# Substitutions in a minibinder against RNA 2',3'-cyclic phosphodiesterase

The target is RNA 2',3'-cyclic phosphodiesterase from Desulfobacter.

Target sequence: MDSEKKMKDNPTIRCFIAIILDERTKRQLSRVQAAIRSTGIHAGWPSAQNFHLTLKFLGNISVQTLPCIKTKLSEAVANKARFNITFNRLGVFPNARHPKVIWIGPDKINPEIVALHQDIDSNLNRCHPFVKEKRFSPHITLSRVRYYAKPGTLNKALNVKTDAIEIAVNQIHLIESRLYSSGAVHSSLFCAGLKSSRRLQPWGKS

Starting binder: MFEDFVELNSEEALYEYLKANGLENGEIVPISYIEDMEDGEDKLQFFEYYDENDELQAQLIYDYDSGKWEVFLRR

Co-folded model of the target and the binder:
Amino acid sequence: MDSEKKMKDNPTIRCFIAIILDERTKRQLSRVQAAIRSTGIHAGWPSAQNFHLTLKFLGNISVQTLPCIKTKLSEAVANKARFNITFNRLGVFPNARHPKVIWIGPDKINPEIVALHQDIDSNLNRCHPFVKEKRFSPHITLSRVRYYAKPGTLNKALNVKTDAIEIAVNQIHLIESRLYSSGAVHSSLFCAGLKSSRRLQPWGKS
Amino acid sequence: MFEDFVELNSEEALYEYLKANGLENGEIVPISYIEDMEDGEDKLQFFEYYDENDELQAQLIYDYDSGKWEVFLRR
């Protein structure tokens, strides 16, 4: 296949599926990030504008696939009620001996976000052969640890006080990511809303 | 745990290394992607390798700028 022809005929964009955080939540996350930063750990600090909870990374996809993706995202959330998830635990990727990233996440499995992730993963594989994701670790990246950070500062960073942060899951977004020398710029291409919570009537409503 | 690592120069080398360590029939699952360029931070993709029993056996990092892989095997 001619790579030059493929590029001309099938333009691509880099994108992912995520929950966009409201301004109050971003301010709460920024306070945790600032506490981590004040420990003196040598790290890079993502902009608060880019704080997000990724549900599925898609990579570079053909623009021609976008209509299918939008349809399947709507289907994935069609019968899901809105919910909250609590983020209260700092963690590291890949591991504490070789830390690259400090993140905040939940301290116990939230079955609702796991189910949402699984439904998104299943539905989008009908549009494109994405890698199936059998596991999902919800997290928000707060810091990019430098290779020269000292172990003592990592321990301090992971032990900063972290008040529980409630993440509202009301809609999901298809986000395009563009990289500039000044950082990543995220643009929402599409969103799909989860159902408003409704109280079930115990006396005969179904 | 995941204490020692290997740096590999290609995707082919990655698959050869995994196969040489008995990690041939599992799945590589993406778990995080970092693209914050605010202070010159590299673009990294984090993966986990789960074997056919759904057990975590390796942690993988791909650096988009260098094209290199870092692999940490479970002991």

All structures and binding effects described here are computed predictions, not laboratory measurements.

## F46Q

What happens when glutamine replaces the binder's Phe46? The design comes out far behind in the prediction, so the starting binder remains the incumbent, the best design so far. From its strand, Phe46 rests against the target's Phe93, Pro94, Lys100 and Val101, whereas the variant cannot be placed with confidence. A polar amide is probably a poor match for this largely nonpolar patch.

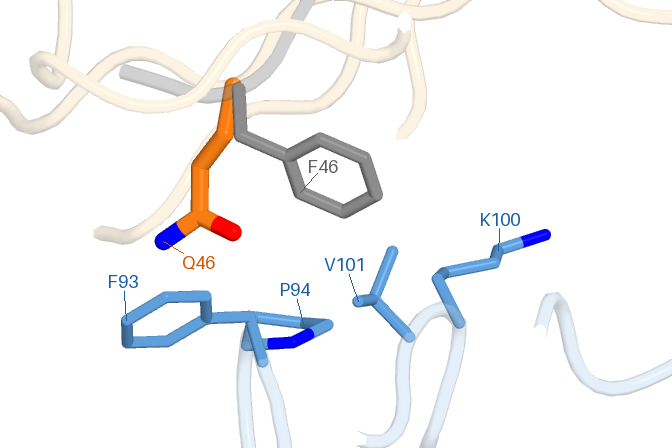
F46Q beside the target's Phe93, Pro94, Lys100 and Val101, with the old side chain gray, the new one orange and target residues blue. Only one of the repeated predictions is pictured each time, with dashes for its possible hydrogen bonds; the text follows the consensus of the predictions, so the two can differ.

## I34A/E35Q

How does the binder fare with a smaller residue 34 and an uncharged residue 35? Predicted affinity is lower, and the incumbent stays. Ile34 lay against the target's Val101 and Arg144, while Glu35, in the adjoining loop, formed a salt bridge with Arg14 and a hydrogen bond to Ser177. The variant has no reliable pose, and lost packing, lost charge or both could be responsible.

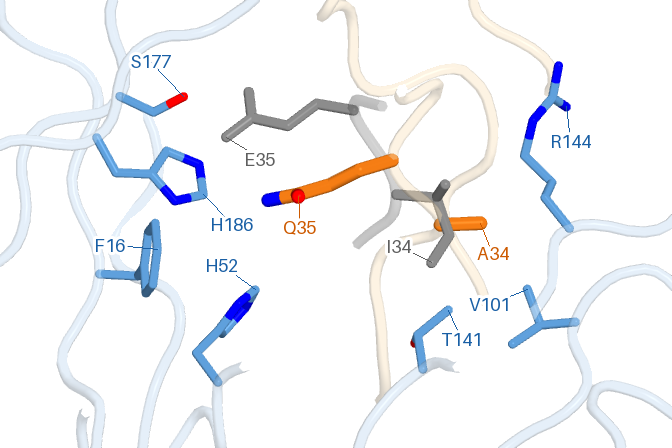
I34A/E35Q near the target's Val101, Arg144 and Ser177.

## M37S/K43V

What follows from shortening these two binder loop residues? The pair is predicted to be harmless, but offers no gain and is not kept. Met37 only grazed the target's Ser182 to Ala184, and serine makes no lasting contact. Lys43 leaned on the target's Leu179, which valine just brushes. Neither original contact seems essential here.

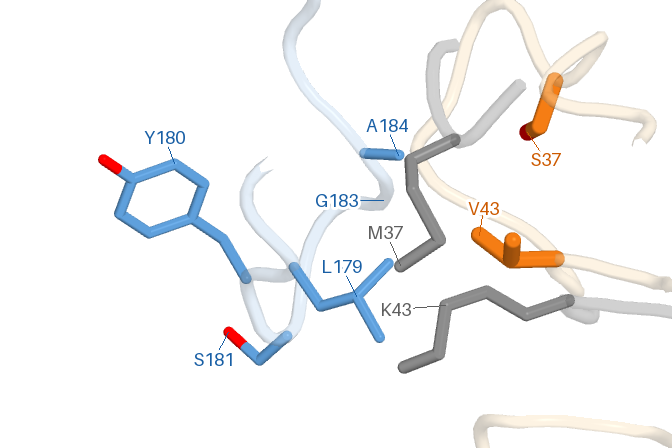
M37S/K43V beside the target's Leu179 to Ala184.

## Y15R/S32A

What does a helix substitution do when paired with alanine at strand position 32? Together they are predicted to boost binding and become the incumbent. Binder residue 15 has no steady contact with the target in either form. Ala32 keeps serine's packing against the target's Phe93 but gives up its hydrogen bond to His139. A small nonpolar group may suit that ring, though neither substitution can be credited alone.

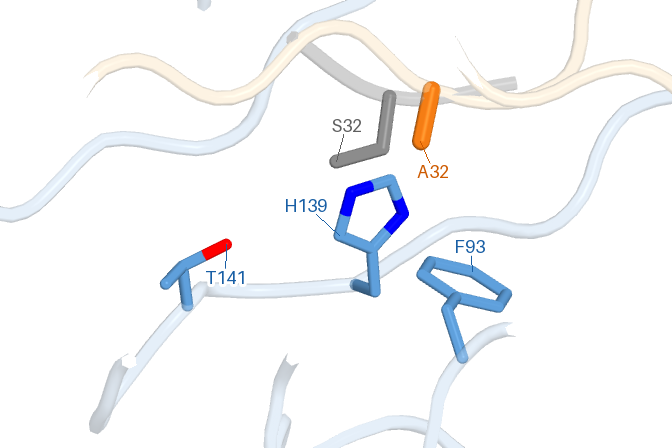
S32A with the target's Phe93, His139 and Thr141.

## D42P

How does proline do in place of the binder's loop residue Asp42? It comes out ahead in the prediction and is carried forward. Asp42 formed salt bridges with the target's Arg144 and Arg146, yet proline holds no steady contact in this model. The contacts do not explain the gain. Proline restricts the backbone, so it may help fix the loop in a useful shape.

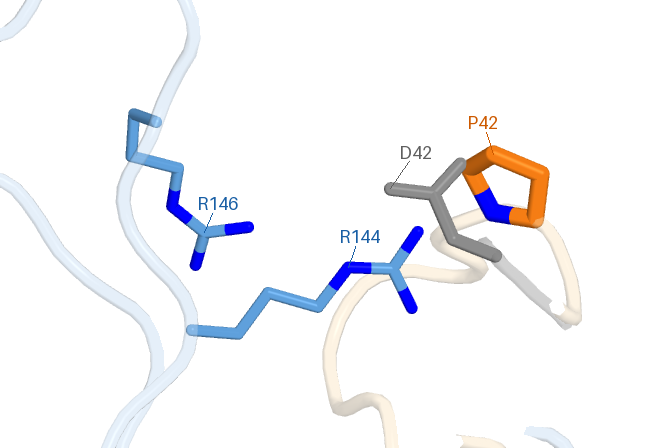
D42P near the target's Arg144 and Arg146.

## E35M

What if the binder's Glu35 becomes methionine? The variant is predicted to bind much more weakly and is set aside. The salt bridge to the target's Arg14 and the hydrogen bond to Ser177 disappear, methionine settles against Phe16, and the binder shifts position. The new nonpolar contact apparently cannot replace a negative charge beside Arg14.

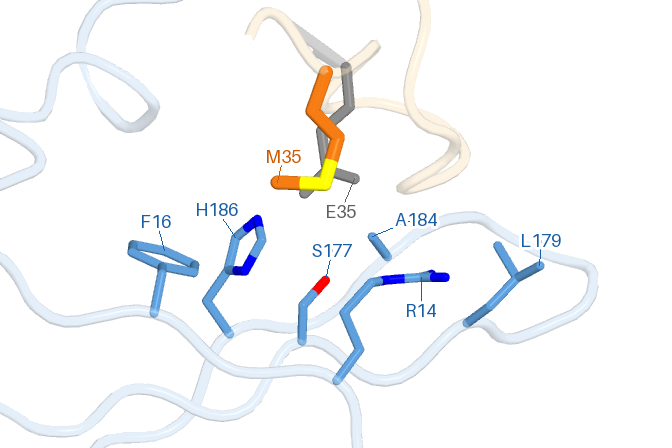
E35M among the target's Arg14, Phe16, Ser177 and Leu179.

## E27I/A32L

What is the effect of two branched, nonpolar residues on the same binder strand? They are predicted to be very harmful, leaving the incumbent in place. Glu27 had a salt bridge with the target's Lys134, and Ala32 sat against Phe93. No trustworthy pose emerges for the variant. Isoleucine removes a charge pair and leucine may crowd its site, but this step cannot separate the two.

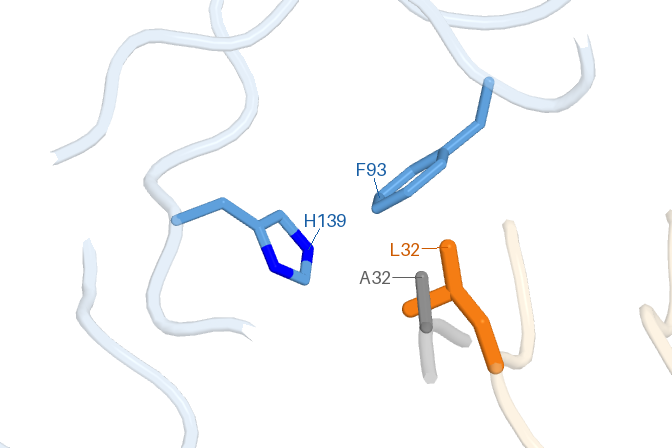
A32L beside the target's Phe93 and His139.

## D36A/Y50D

What comes of removing an acid from a binder loop and adding one to a strand? Predicted affinity is higher, and both substitutions join the incumbent. Tyr50 packed against the target's Arg135, and Asp50 now forms a salt bridge with it. Asp36 skimmed the target's Ala184, while Ala36 also lightly touches Arg144 and Leu179. The charge pair is a tempting explanation, but either substitution could be behind the gain.

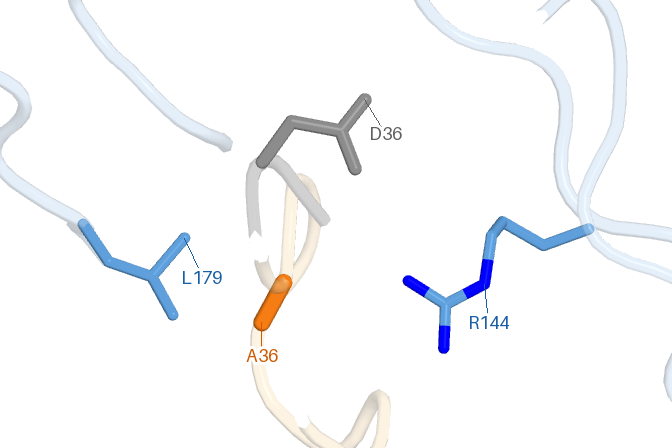
D36A near the target's Arg144 and Leu179, with the old binder laid onto the new pose.

## Q59T/I61V

How do smaller side chains fare at these neighboring strand positions? The design is predicted to bind more tightly and takes over as incumbent. Thr59 keeps glutamine's hydrogen bond to the target's Asn95 but loses its contacts with Pro94. Val61 packs against the target's Pro94 and Lys100, as isoleucine did. Elsewhere, the binder's Asp4 gains a salt bridge with the target's Arg97. Both new residues favor strands and may let the surfaces fit more closely, though their separate effects are unknown.

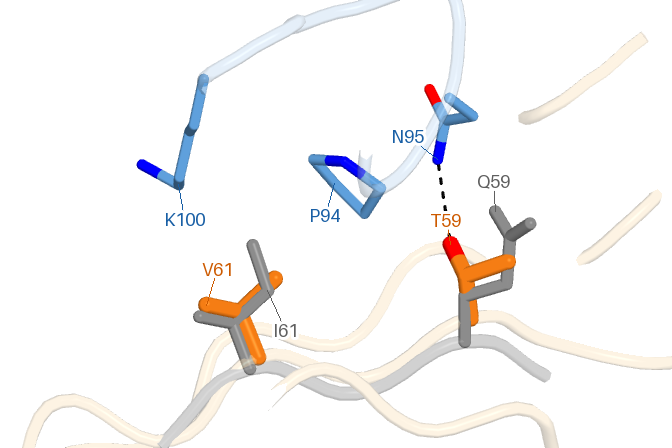
Q59T/I61V facing the target's Pro94, Asn95 and Lys100.

## D39E

What difference does one more methylene make at binder loop position 39? It is predicted to be helpful, and the substitution is kept. Aspartate hardly reached the target's Leu179, Tyr180 and Ser181. Glutamate lies against that stretch and hydrogen bonds to the Ser181 backbone. With the charge unchanged, extra reach is the likely reason.

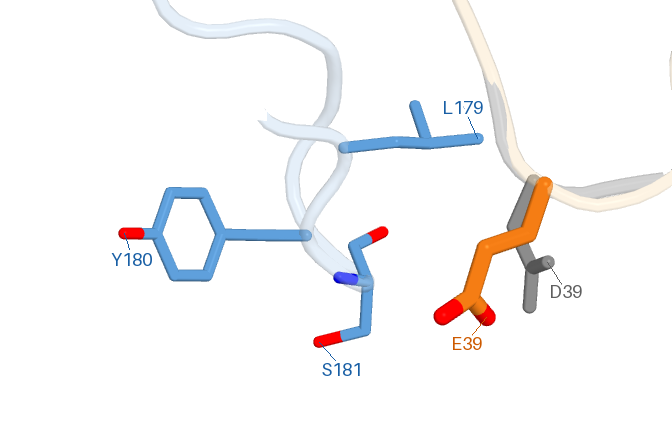
D39E alongside the target's Leu179, Tyr180 and Ser181.

## D50R

What does reversing the charge at binder position 50 do? Predicted binding is about the same, and the incumbent keeps Asp50. The salt bridge with the target's Arg135 gives way to an arginine that packs against it despite their like charges. That salt bridge therefore seems dispensable, which cautions against crediting it for the D36A/Y50D gain.

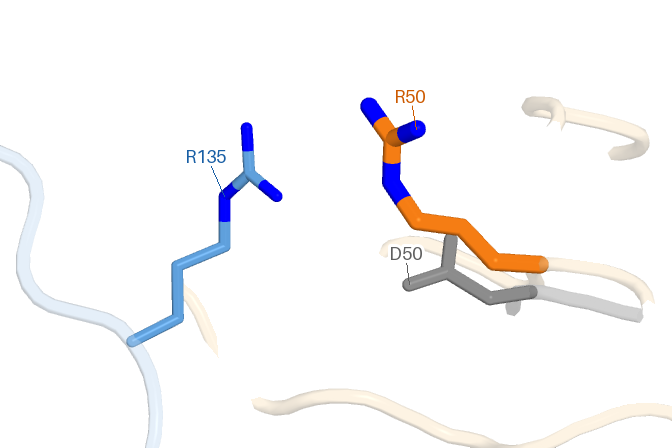
D50R next to the target's Arg135.

## E27F

How does an aromatic ring compare with the binder's Glu27? It is predicted to diminish binding and is not adopted. Glutamate paired with the target's Lys134, whereas phenylalanine finds no stable partner. The binder's Phe72 also loses touch with the target's Asn95 and Arg97. An acid appears to suit this site, consistent with the result for E27I/A32L.

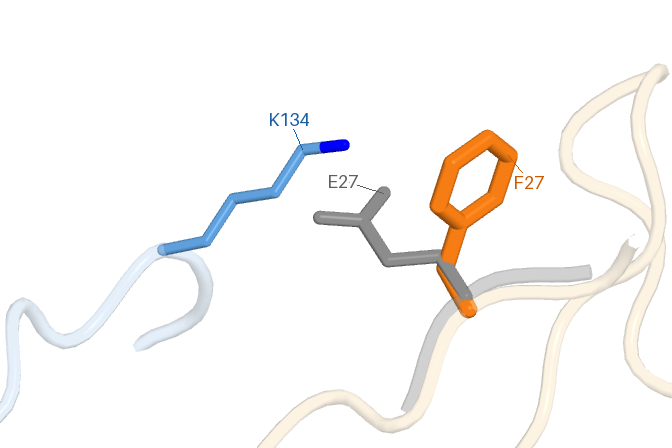
E27F near the target's Lys134.

## A32I

What happens with isoleucine at binder position 32? The design falls far behind in the prediction, so alanine stays. Isoleucine touches the target's His139 as well as Phe93, but the binder's Ile34 loses contact with Phe93, and its Glu35 with Phe57. The added bulk probably pushes nearby residues out of place, which may also have happened with leucine.

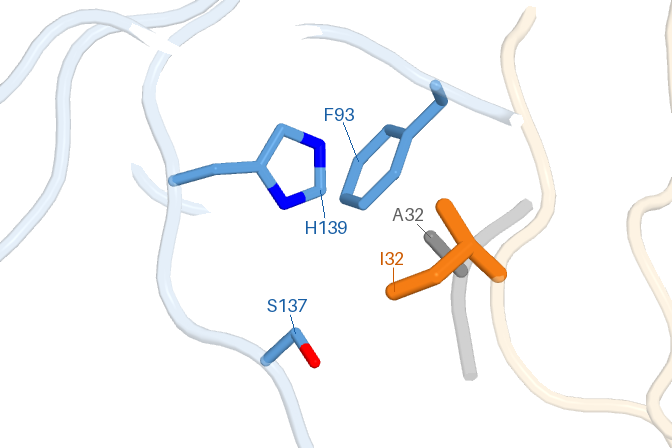
A32I with the target's Phe93, Ser137 and His139.

## Y33A/D50R

What if the charge reversal at 50 is combined with alanine at strand position 33? Predicted affinity is much lower, and the incumbent stands. Tyr33 hydrogen bonded to the target's Arg14 and packed against Phe57, and alanine retains only the Phe57 contact. Arg50 again lies against the target's Arg135. Since D50R alone changed little, the loss of tyrosine's ring and hydroxyl is the likely cause.

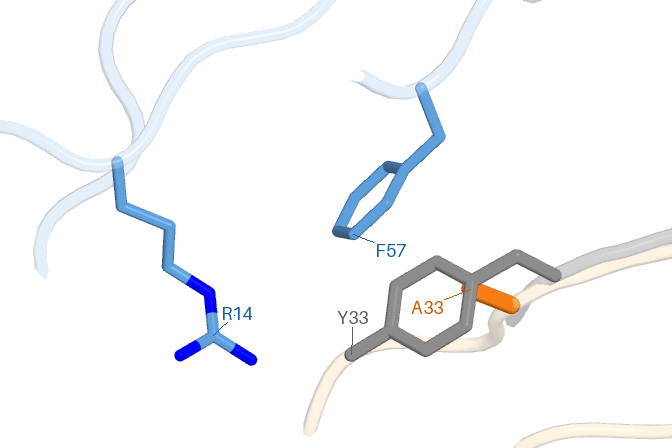
Y33A facing the target's Arg14 and Phe57.

## E35D

How does a shorter acid perform at binder position 35? It comes out roughly level in the prediction, so Glu35 remains. Aspartate preserves the salt bridge to the target's Arg14, the packing against Phe57 and a backbone hydrogen bond to Arg144. Taken with the methionine and glutamine variants, this suggests that charge matters more here than length.

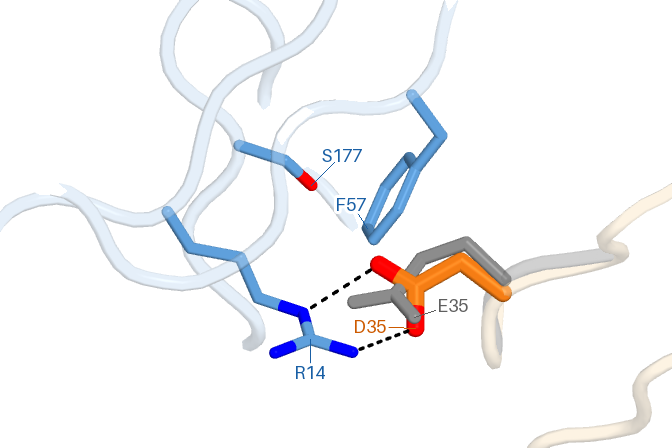
E35D with the target's Arg14, Phe57 and Ser177.

## F2K/P30T

What results from lysine near the binder's N-terminus and threonine at strand position 30? The pair is predicted to bind more weakly and is dropped. Phe2 rested on the target's Asn95 and made a backbone hydrogen bond to Arg97, while lysine makes no lasting contact. Proline and threonine both merely brush the target loop around Arg135. Losing the Phe2 contacts is a plausible cause, but a backbone effect from P30T cannot be excluded.

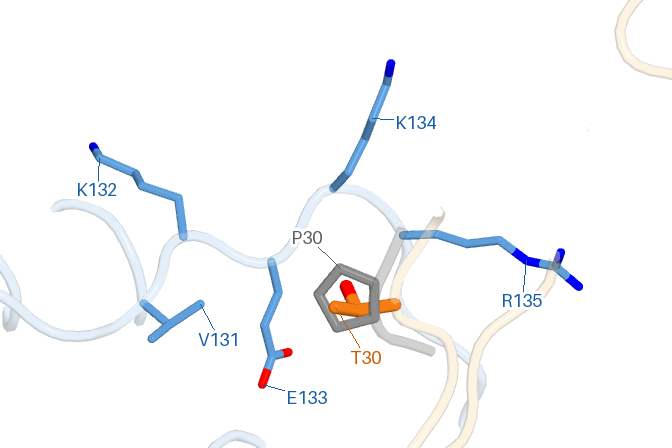
P30T beside the target's Val131 to Arg135.

## What the predictions favor

The best design overall carries Y15R/S32A/D36A/D39E/D42P/Y50D/Q59T/I61V. It comes out far ahead of the starting binder in the prediction, with a confidently modelled interface.

Final binder: MFEDFVELNSEEALREYLKANGLENGEIVPIAYIEAMEEGEPKLQFFEYDDENDELQATLVYDYDSGKWEVFLRR

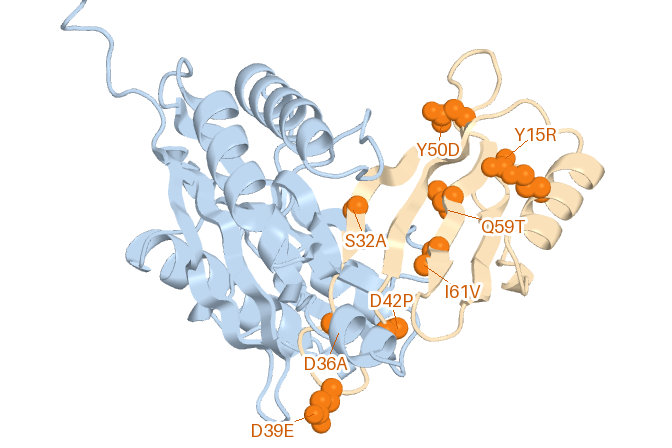
The final complex, with the target pale blue, the binder pale orange and side chains that differ from the start as orange spheres.

The predictions favor nonpolar packing around the target's Phe93, Pro94 and Val101, supplied by the binder's Phe46 with support from Ile34 and Val61. Position 32, also against Phe93, does best when small. At the target's Arg14 and Phe57, they favor tyrosine at binder position 33 and either acid at 35.

Around this core, they favor glutamate at binder position 27 for the target's Lys134, and at 39 to reach the Ser181 backbone. Phe2 and Thr59 suit the target's Asn95 loop, though each was tested only within a pair of substitutions. Not every basic target residue needs another acid, since binder position 42 does better with proline and position 50 tolerates either charge.

The changes to avoid, according to the predictions, are glutamine at binder position 46, bulky branched residues at 32, cutting back Tyr33, and replacing the acids at 27 and 35 with nonpolar side chains.